# Learning from edits to an antibody against a DUF4258 domain-containing protein

Target, a DUF4258 domain-containing protein: MRRETRSTPSKPINISGHARFEMRRRGIQQVEIERVVRSPEQVLPSRKGRDIYQSRIGARAGLLLRVIVKEAATAYHVVTAYKTSKIAKYWKPS

Starting antibody Fv, heavy chain then light chain, each numbered sequentially from its first residue: VH: EVKLEESGGGLVQPGGSMKLSCAASGFSITNIGMDWVRQSPEKGLEWVAEIDAAFDGYATNYAESVKGRFTISRDDSRSVVYLQMNNLKPEDTGIYYCTGLGFAYWGQGTTLTVSS VL: DIVLTQSPASLAVSLGQRATISCRASESIYDDIRNYLNWFQQKAGQPPKFLIYAGSRRLSGVPARFSGSGSGTDFSLIIHPVEEDDTAVYFCQQVLKIPLTFGGGTKLEIK

Predicted starting complex, target first:
């Protein structure tokens, strides 16, 4: 009970040099990445032990932020990220 | 609306060549790794080849049974993946599926028959 | 290569009951973070349909009556309650090591 209220440091989020380059080029803020990795609306499988963490963002939830993540014991490793307005083709209905 | 569609299968003699295409419609494959998987009654489902997205350097890998004979490639601007198959053998006979997004999406398949 | 052995080869289950399909890997496919095991459903004349990844994670849109369990070398797909629409062949797949490999399949029929 008491342990559940103790704040455990969140597993760090490491963003690769390639992902930082793509974020700058695509206008993706670090806070958006952290939000999606910490609280994704959906997680989908990818390759090589990676998953796609994704959430709808922007006005009227008109964009989907997709973040490619490899989870390790010590960190989440962000491989790349991109935004798309083509939500229906990537969004899995519940 | 979102589709993977294979084409290019058919009947070919042993030793022959064939090129399969997989066209993605309704989405771009630029950020997606892609695979070919084949299926036959004798061997079941068999992974054949993979090609990574550009951000992973377009790296390729092949099943040992096809290495040196098959080449996977992609044209991201056209959203198409290819499988060039040379020196075909009867054991290459089967339905060839294109698949993507960690095997979440599959085409309907195209049938290759290698027979004399 | 990592060999996946499915059992049984075929299974007949009454409507509303539990079906359990096993997949055993010839070596561990767990890397202390993730089990690299997928489950697929294939109906006659159709491509495989993805159900479960990472051993137990259901894709969005897959009914809750499908569940995956196990770790390391021993995995199960559980379907409960079984419905008529579940008549299909079920395959496991490992994605830890190249070549990626599939199990031989388990045919499920509804009695």
């Amino acid at each position: 009970m008491r342990r559940e209220t103790r704040s455990t440091p969140s597993k760090p989020i490491n963003i690769s040099g390639h992902a930082r380059f793509e974020m700058r080029r695509r206008g993706i803020q670090q806070v958006e990445i952290e939000r999606v990795v910490r609280s994704p609306e959906q997680v989908l499988p990818s390759r090589k032990g990676r998953d796609i963490y994704q959430s709808r963002i922007g006005a009227r939830a008109g964009l989907l932020l997709r973040v490619i993540v490899k989870e390790a014991a010590t960190a989440y490793h962000v491989v790349t990220a991109y935004k798309t307005s083509k939500i229906a083709k990537y969004w899995k209905p519940s | 609306e979102v589709k993977l569609e294979e084409s290019g299968g058919g009947l070919v003699q042993p030793g022959g060549s064939m090129k399969l295409s997989c066209a993605a419609s309704g989405f771009s494959i630029t950020n997606i790794g892609m695979d070919w998987v084949r299926q036959s009654p004798e061997k079941g489902l068999e992974w054949v080849a993979e090609i990574d997205a550009a951000f992973d350097g377009y790296a390729t890998n092949y099943a040992e049974s096809v290495k040196g004979r098959f080449t996977i490639s992609r044209d991201d601007s056209r959203s198409v993946v290819y499988l060039q198959m040379n020196n075909l053998k009867p054991e290459d006979t089967g339905i060839y599926y294109c698949t993507g997004l960690g095997f979440a999406y599959w085409g309907q398949g195209t049938t290759l028959t290698v027979s004399s | 290569d990592i060999v996946l052995t499915q059992s049984p080869a075929s299974l007949a289950v009454s409507l509303g009951q539990r079906a359990t399909i096993s997949c055993r890997a010839s070596e561990s496919i767990y890397d202390d973070i993730r089990n690299y095991l997928n489950w697929f459903q294939q109906k006659a004349g159709q491509p495989p349909k993805f159900l479960i990844y990472a051993g137990s994670r259901r894709l969005s849109g897959v009914p809750a009556r499908f569940s995956g369990s196990g770790s390391g070398t021993d995995f199960s797909l559980i379907i409960h309650p079984v419905e008529e629409d579940d008549t299909a062949v079920y395959f496991c797949q490992q994605v830890l090591k190249i070549p990626l490999t599939f199990g031989g399949g388990t045919k499920l029929e509804i009695k």

Every structure and every verdict on binding below was computed; nothing was measured in a laboratory.

## Trial 1: heavy I51E and heavy L101F

The starting design was the first reference. In its heavy chain, I51 (CDR-H2) only grazed target R47, while L101 (CDR-H3) packed against target I52. The first edit put an acid in place of a greasy side chain; the second put an aromatic ring in place of a smaller aliphatic one.

The mutant was predicted to diminish binding by a large margin, so the reference stayed. Its placement on the target was too uncertain for new contacts to be read. Putting a charge where a hydrophobic residue had been may have hurt, but the pair cannot be separated.

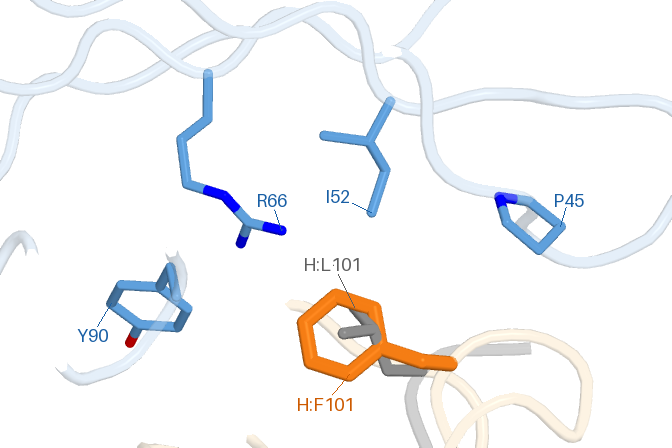
Heavy L101F, with the old side chain in gray, the new one in orange and target residues P45, I52, R66 and Y90 in blue. Each close-up shows one of several predicted models, with close polar atoms joined by dashes; only those that persist from model to model count as bonds in the text.

## Trial 2: heavy D56W and heavy G102W

Heavy D56 (CDR-H2) formed a salt bridge with target R50. Heavy G102 (CDR-H3) lightly touched P45, S46 and R47, a stretch of target strand. Both became tryptophan, the largest side chain.

The predicted effect was strongly negative, and the reference was kept. No reliable arrangement of the two proteins emerged, so the contacts cannot explain the result. One likely contributor is the loss of D56's negative charge opposite R50, though the bulk added at 102 could matter as much.

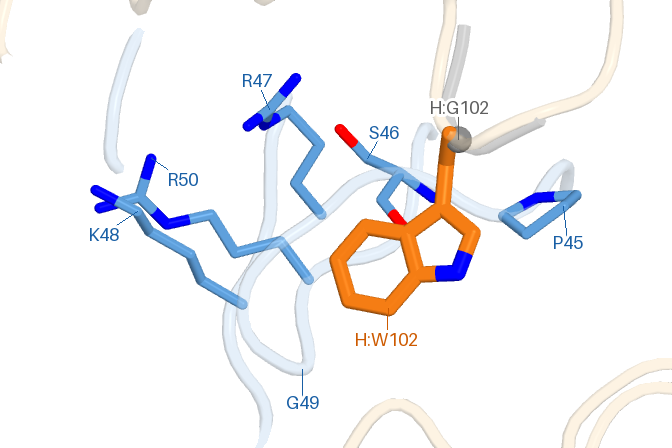
Heavy G102W, laid onto the earlier design's pose, near target residues P45, S46, R47, K48, G49 and R50.

## Trial 3: heavy G33E and heavy D35Y

Both positions lie in CDR-H1 and face target R47. G33 came only marginally close to it, whereas D35 held it in a salt bridge. The edits added an acid at 33 and removed one at 35.

This mutant was expected to be a much weaker binder, and the reference did not change. Its pose could not be trusted, so whether E33 took over D35's role is unknown. The lost acid at 35 is a reasonable suspect, since tyrosine carries no charge to pair with arginine.

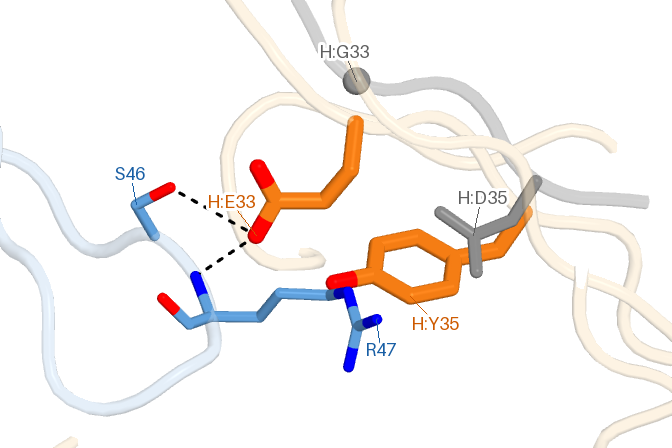
Heavy G33E and D35Y, shown with target residues S46 and R47.

## Trial 4: heavy G33P and heavy D56L

G33 again started with just a slight contact to target R47, and D56 with its salt bridge to target R50. Proline is the most rigid replacement for glycine, the most flexible residue; leucine is similar in size to aspartate but uncharged.

The edits were predicted to destabilize the complex severely, leaving the reference in place. The model gave no dependable binding pose. Leucine cannot form a salt bridge with R50, which may explain part of the drop, and proline may have disturbed the loop.

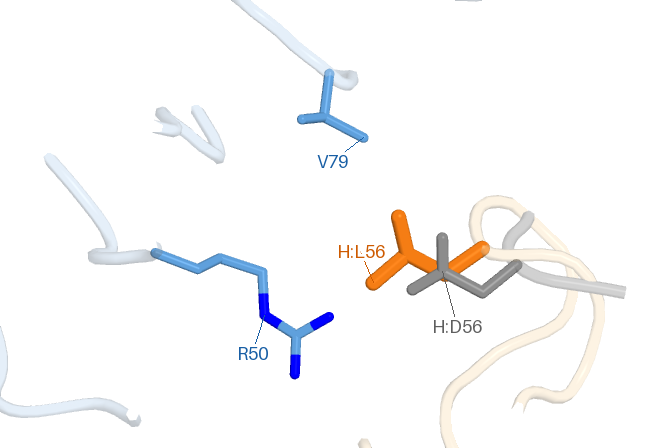
Heavy D56L, shown with target residues R50 and V79.

## Trial 5: heavy I32E and heavy G102A

Heavy I32 (CDR-H1) made only a passing contact with target Y90, and heavy G102 (CDR-H3) still touched P45, S46 and R47 lightly. The edits introduced an acid at 32 and a single methyl group at 102.

The mutant was predicted to boost binding by a large margin, and both edits were carried into a new reference. E32 formed a salt bridge with target R66, and A102 packed against S46. Heavy D56 also packed on K48, although heavy S28 lost its backbone hydrogen bond to Y90 and light L59 lost its packing on P45. The new charge pair at R66 is a likely source of the gain, but A102 arrived with it and may share the credit.

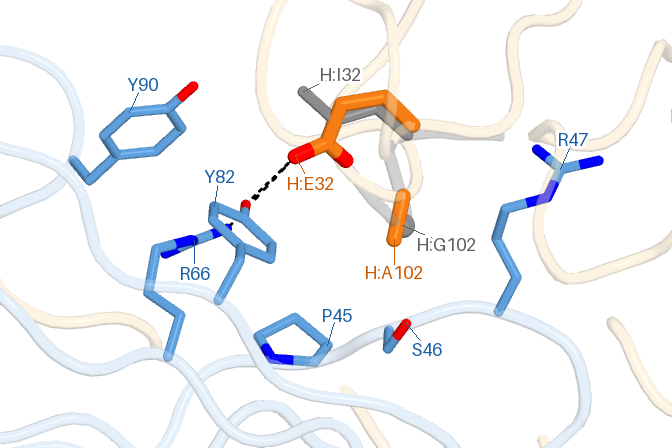
Heavy I32E and G102A, shown with target residues P45, S46, R47, R66, Y82 and Y90.

## Trial 6: heavy N31I and heavy D56G

In the new reference, heavy N31 (CDR-H1) packed on target Y82. Heavy D56 packed on K48 and kept its salt bridge with R50. One edit exchanged a polar side chain for a greasy one; the other removed a side chain altogether.

The predicted effect was negative and large, so the reference stood. I31 kept Y82 and added I68, but G56 had no lasting contact with the target. Heavy D52 switched its salt bridge from R47 to R50, heavy E50 packed on R47, and the S28 backbone hydrogen bond to Y90 returned. The lost acid at 56 probably cost more than these changes repaid, though N31I may also have contributed.

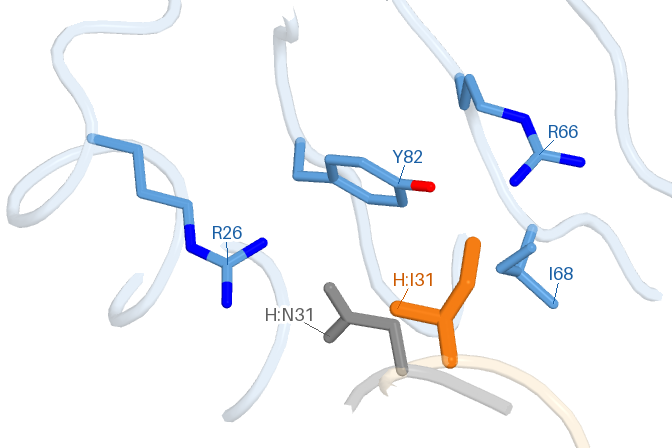
Heavy N31I, shown with target residues R26, R66, I68 and Y82.

## Trial 7: heavy N31F and heavy F55T

Heavy N31 packed on target Y82, and heavy F55 (CDR-H2) packed on H18, V79 and T80. The edits placed an aromatic ring at 31 and took one away at 55.

The mutant was expected to bind far more weakly, and the reference was retained. F31 still packed on Y82, and heavy F27 gained packing on K89. T55, however, merely skimmed H18 and T80, and D56 no longer packed on K48. Threonine's smaller surface at 55 is a plausible cause, but N31F cannot be cleared.

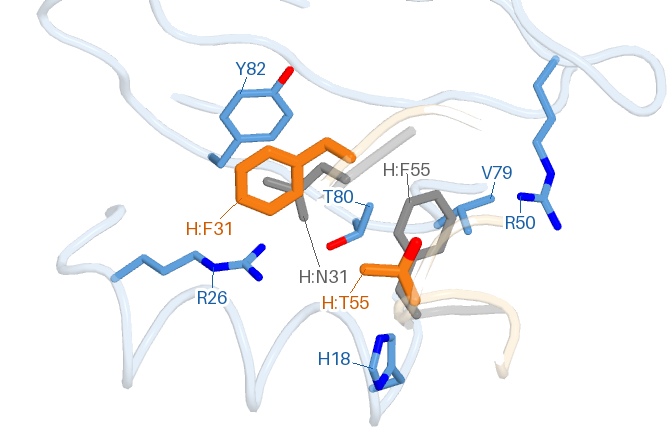
Heavy N31F and F55T, shown with target residues H18, R26, R50, V79, T80 and Y82.

## Trial 8: light L59W

Light L59 (CDR-L2) had no steady contact with the target in the reference. This single edit replaced it with a much larger aromatic residue.

The mutant was predicted to be a stronger binder, and W59 joined the reference. It packed on target L44, P45 and K92, while heavy A102 gained packing on P45 and heavy D56 lost its packing on K48. Because the edit was made alone, the predicted gain belongs to it; tryptophan's broad surface probably reached target residues that leucine did not.

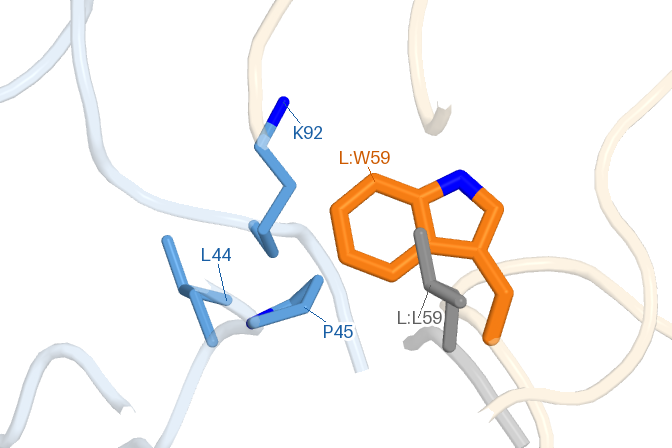
Light L59W, shown with target residues L44, P45 and K92.

## Trial 9: heavy F27Y and heavy L101I

Heavy F27 (CDR-H1) had slight contact with target K89, and heavy L101 had slight contact with P45 and I52. Both edits were conservative: one added a hydroxyl group to a ring, and the other rearranged an aliphatic side chain.

Predicted binding was practically unchanged, and the reference was not replaced. Y27 still touched K89 weakly, and I101 kept its light contact with P45 but not I52. Such small changes at weakly engaged positions would be expected to matter little.

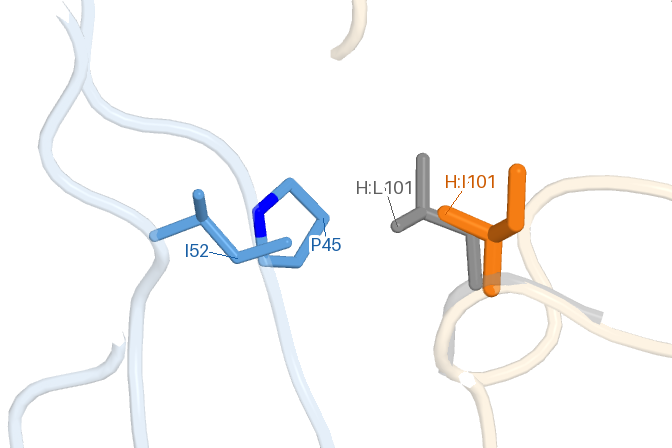
Heavy L101I, shown with target residues P45 and I52.

## Trial 10: heavy M34G and light I33A

Heavy M34 (CDR-H1) made a minor contact with target R47. Light I33 (CDR-L1) packed on E71, A72 and A73. Both edits trimmed hydrophobic side chains.

The complex was predicted to be about as stable as before, so the reference remained. G34 still made its minor contact, and A33 packed only on A73. Meanwhile, light D32 packed on A72 and hydrogen-bonded to the backbone of A73, and heavy S28 packed on Y90. These gains may have offset the contacts lost at I33.

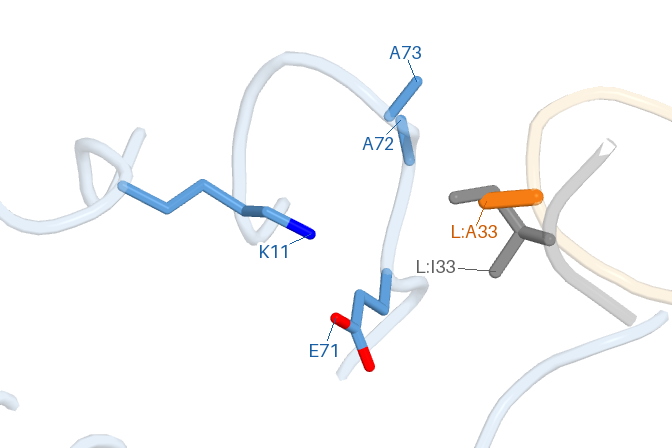
Light I33A, shown with target residues K11, E71, A72 and A73.

## Trial 11: heavy N31V and light R34E

Heavy N31 packed on target Y82. Light R34 (CDR-L1) packed on G49 and formed a salt bridge with D51. Here N31 became aliphatic, and R34's charge was reversed.

The edits were predicted to destabilize the complex greatly, and the reference held. The modelled pose was not reliable enough to show replacement contacts. An acid at 34 would be expected to repel D51, which offers a simple explanation, although N31V was changed at the same time.

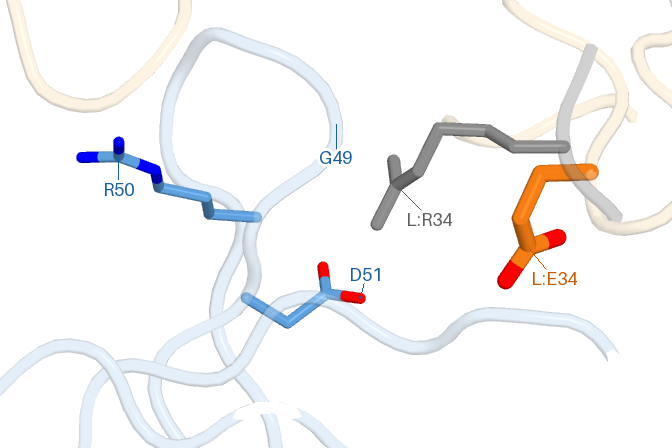
Light R34E, shown with target residues G49, R50 and D51.

## Trial 12: light L100Y

Light L100 lies in CDR-L3 and had no steady contact with the target. The edit exchanged its aliphatic side chain for a larger aromatic one with a hydroxyl group.

The predicted effect was close to nil, and the reference was unchanged. Y100 made no steady contact either, which fits the flat result.

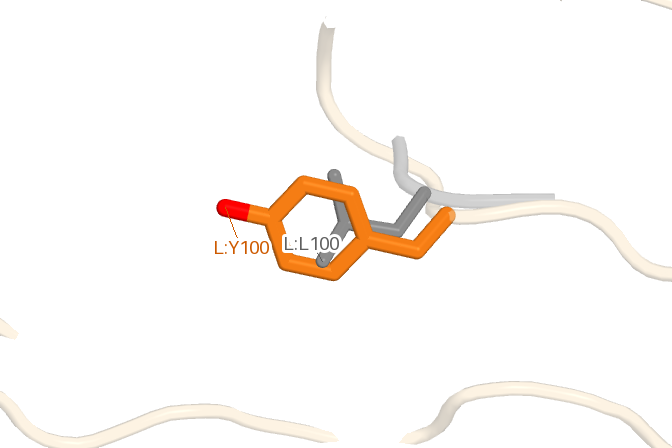
Light L100Y, with no target residue close enough to be drawn.

## Trial 13: heavy G33F and light Y30K

Heavy G33 still made only light contact with target R47, and light Y30 (CDR-L1) had no steady contact. The edits placed a large aromatic ring at heavy 33 and a positive charge at light 30.

The mutant was predicted to stabilize the complex, and both edits entered the reference. F33 packed on R47 and K48, while K30 remained without a steady contact. Heavy S28 packed on and hydrogen-bonded to Y90, and heavy D56 gained a salt bridge with K48. In exchange, D52 lost its salt bridge with R47, F55 its packing on V79, and Y105 its hydrogen bond to K92. The contacts point towards F33 as the helpful edit, but no mutant tested it without Y30K.

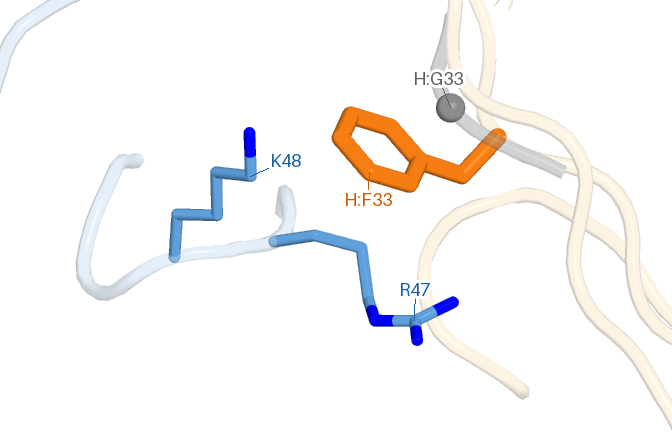
Heavy G33F, shown with target residues R47 and K48.

## Trial 14: light Y36Q

Light Y36 (CDR-L1) packed on target G49. Glutamine is also polar, but it lacks the aromatic ring.

Binding was predicted to stay roughly level, and the reference kept Y36. Q36 had only faint contact with G49, while light D31 gained a salt bridge with target K70. That new charge pair may have compensated for the weaker packing.

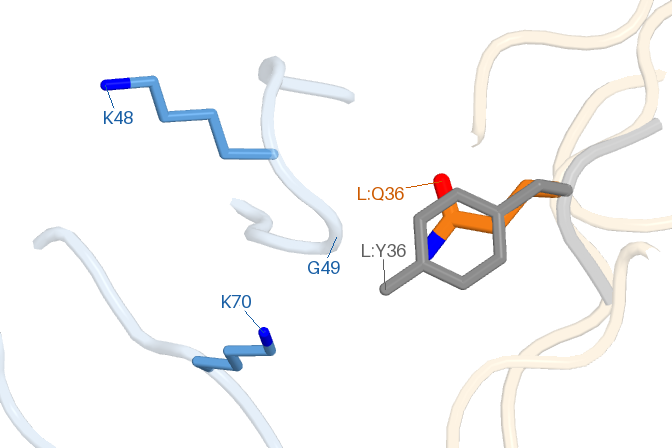
Light Y36Q, shown with target residues K48, G49 and K70.

## Trial 15: heavy F33S and light R34N

Heavy F33 packed on target R47 and K48. Light R34 packed on G49 and held D51 in a salt bridge. The edits replaced the ring with a small polar side chain and the charged arginine with neutral asparagine.

The mutant was predicted to be a far weaker binder, so the reference survived. S33 packed only on R47, and N34 hydrogen-bonded to the backbone of E71 instead of pairing with D51. Heavy F55 regained packing on V79 and Y105 its hydrogen bond to K92, but heavy L101 lost L44, and both heavy Y105 and light W59 lost P93. The missing charge pair at D51 and the smaller surface at 33 are both likely causes.

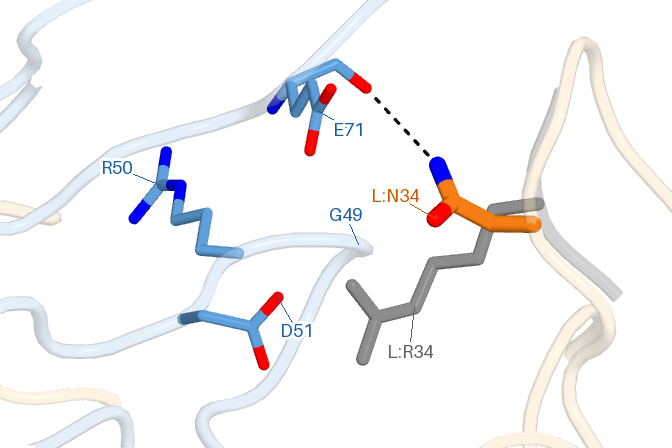
Light R34N, shown with target residues G49, R50, D51 and E71.

## The final design

The best design overall was the mutant from trial 13. It carried heavy I32E, G33F and G102A with light Y30K and L59W, and was predicted to bind far more strongly than the starting design.

Final antibody Fv, heavy chain then light chain: VH: EVKLEESGGGLVQPGGSMKLSCAASGFSITNEFMDWVRQSPEKGLEWVAEIDAAFDGYATNYAESVKGRFTISRDDSRSVVYLQMNNLKPEDTGIYYCTGLAFAYWGQGTTLTVSS VL: DIVLTQSPASLAVSLGQRATISCRASESIKDDIRNYLNWFQQKAGQPPKFLIYAGSRRWSGVPARFSGSGSGTDFSLIIHPVEEDDTAVYFCQQVLKIPLTFGGGTKLEIK

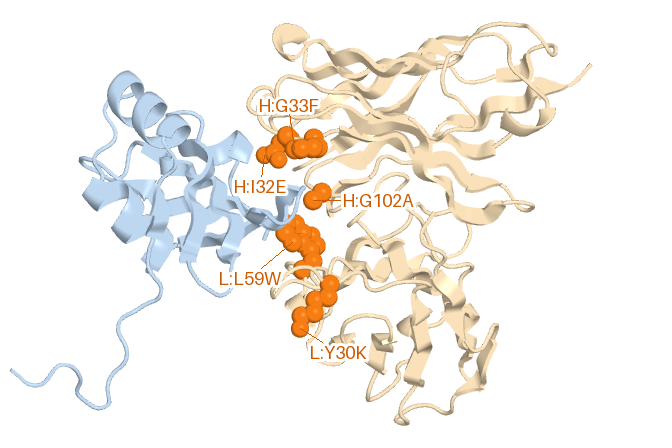
The whole final complex, with the target in pale blue, the binder in pale orange and the side chains that differ from the start as orange spheres.

## What this target wants from a binder

The predictions favor acids on the heavy chain, facing the target's basic residues. In the final model, D35 and E50 paired with R47, D52 with K48, D56 with K48 and R50, and E32 with R66. Replacing D56 with tryptophan, leucine or glycine always accompanied a large predicted loss, as did D35Y, though each time alongside another edit.

The light chain needs the opposite charge near target D51, where R34 and R57 both formed salt bridges. Glutamate and asparagine at 34 each appeared in much weaker predicted mutants, again with partners.

Broad hydrophobic surfaces suit other places. The clearest case is light W59, tested alone, which packed on P45, K92 and P93 in the final model. Heavy F33 covered R47 and K48, while glutamate, proline and serine there all came with large predicted losses. Heavy F55 also seems worth keeping. At heavy 102, small alanine was accepted, whereas tryptophan appeared in a failed pair.

Heavy N31 is best left polar: isoleucine, phenylalanine and valine all coincided with large predicted losses, although none was tested alone. Light L100 and Y36 tolerated their single edits, so they look like poor places to seek gains. The predictions therefore favor keeping the charge pairs first, then adding aromatic surface where the target offers something to pack against.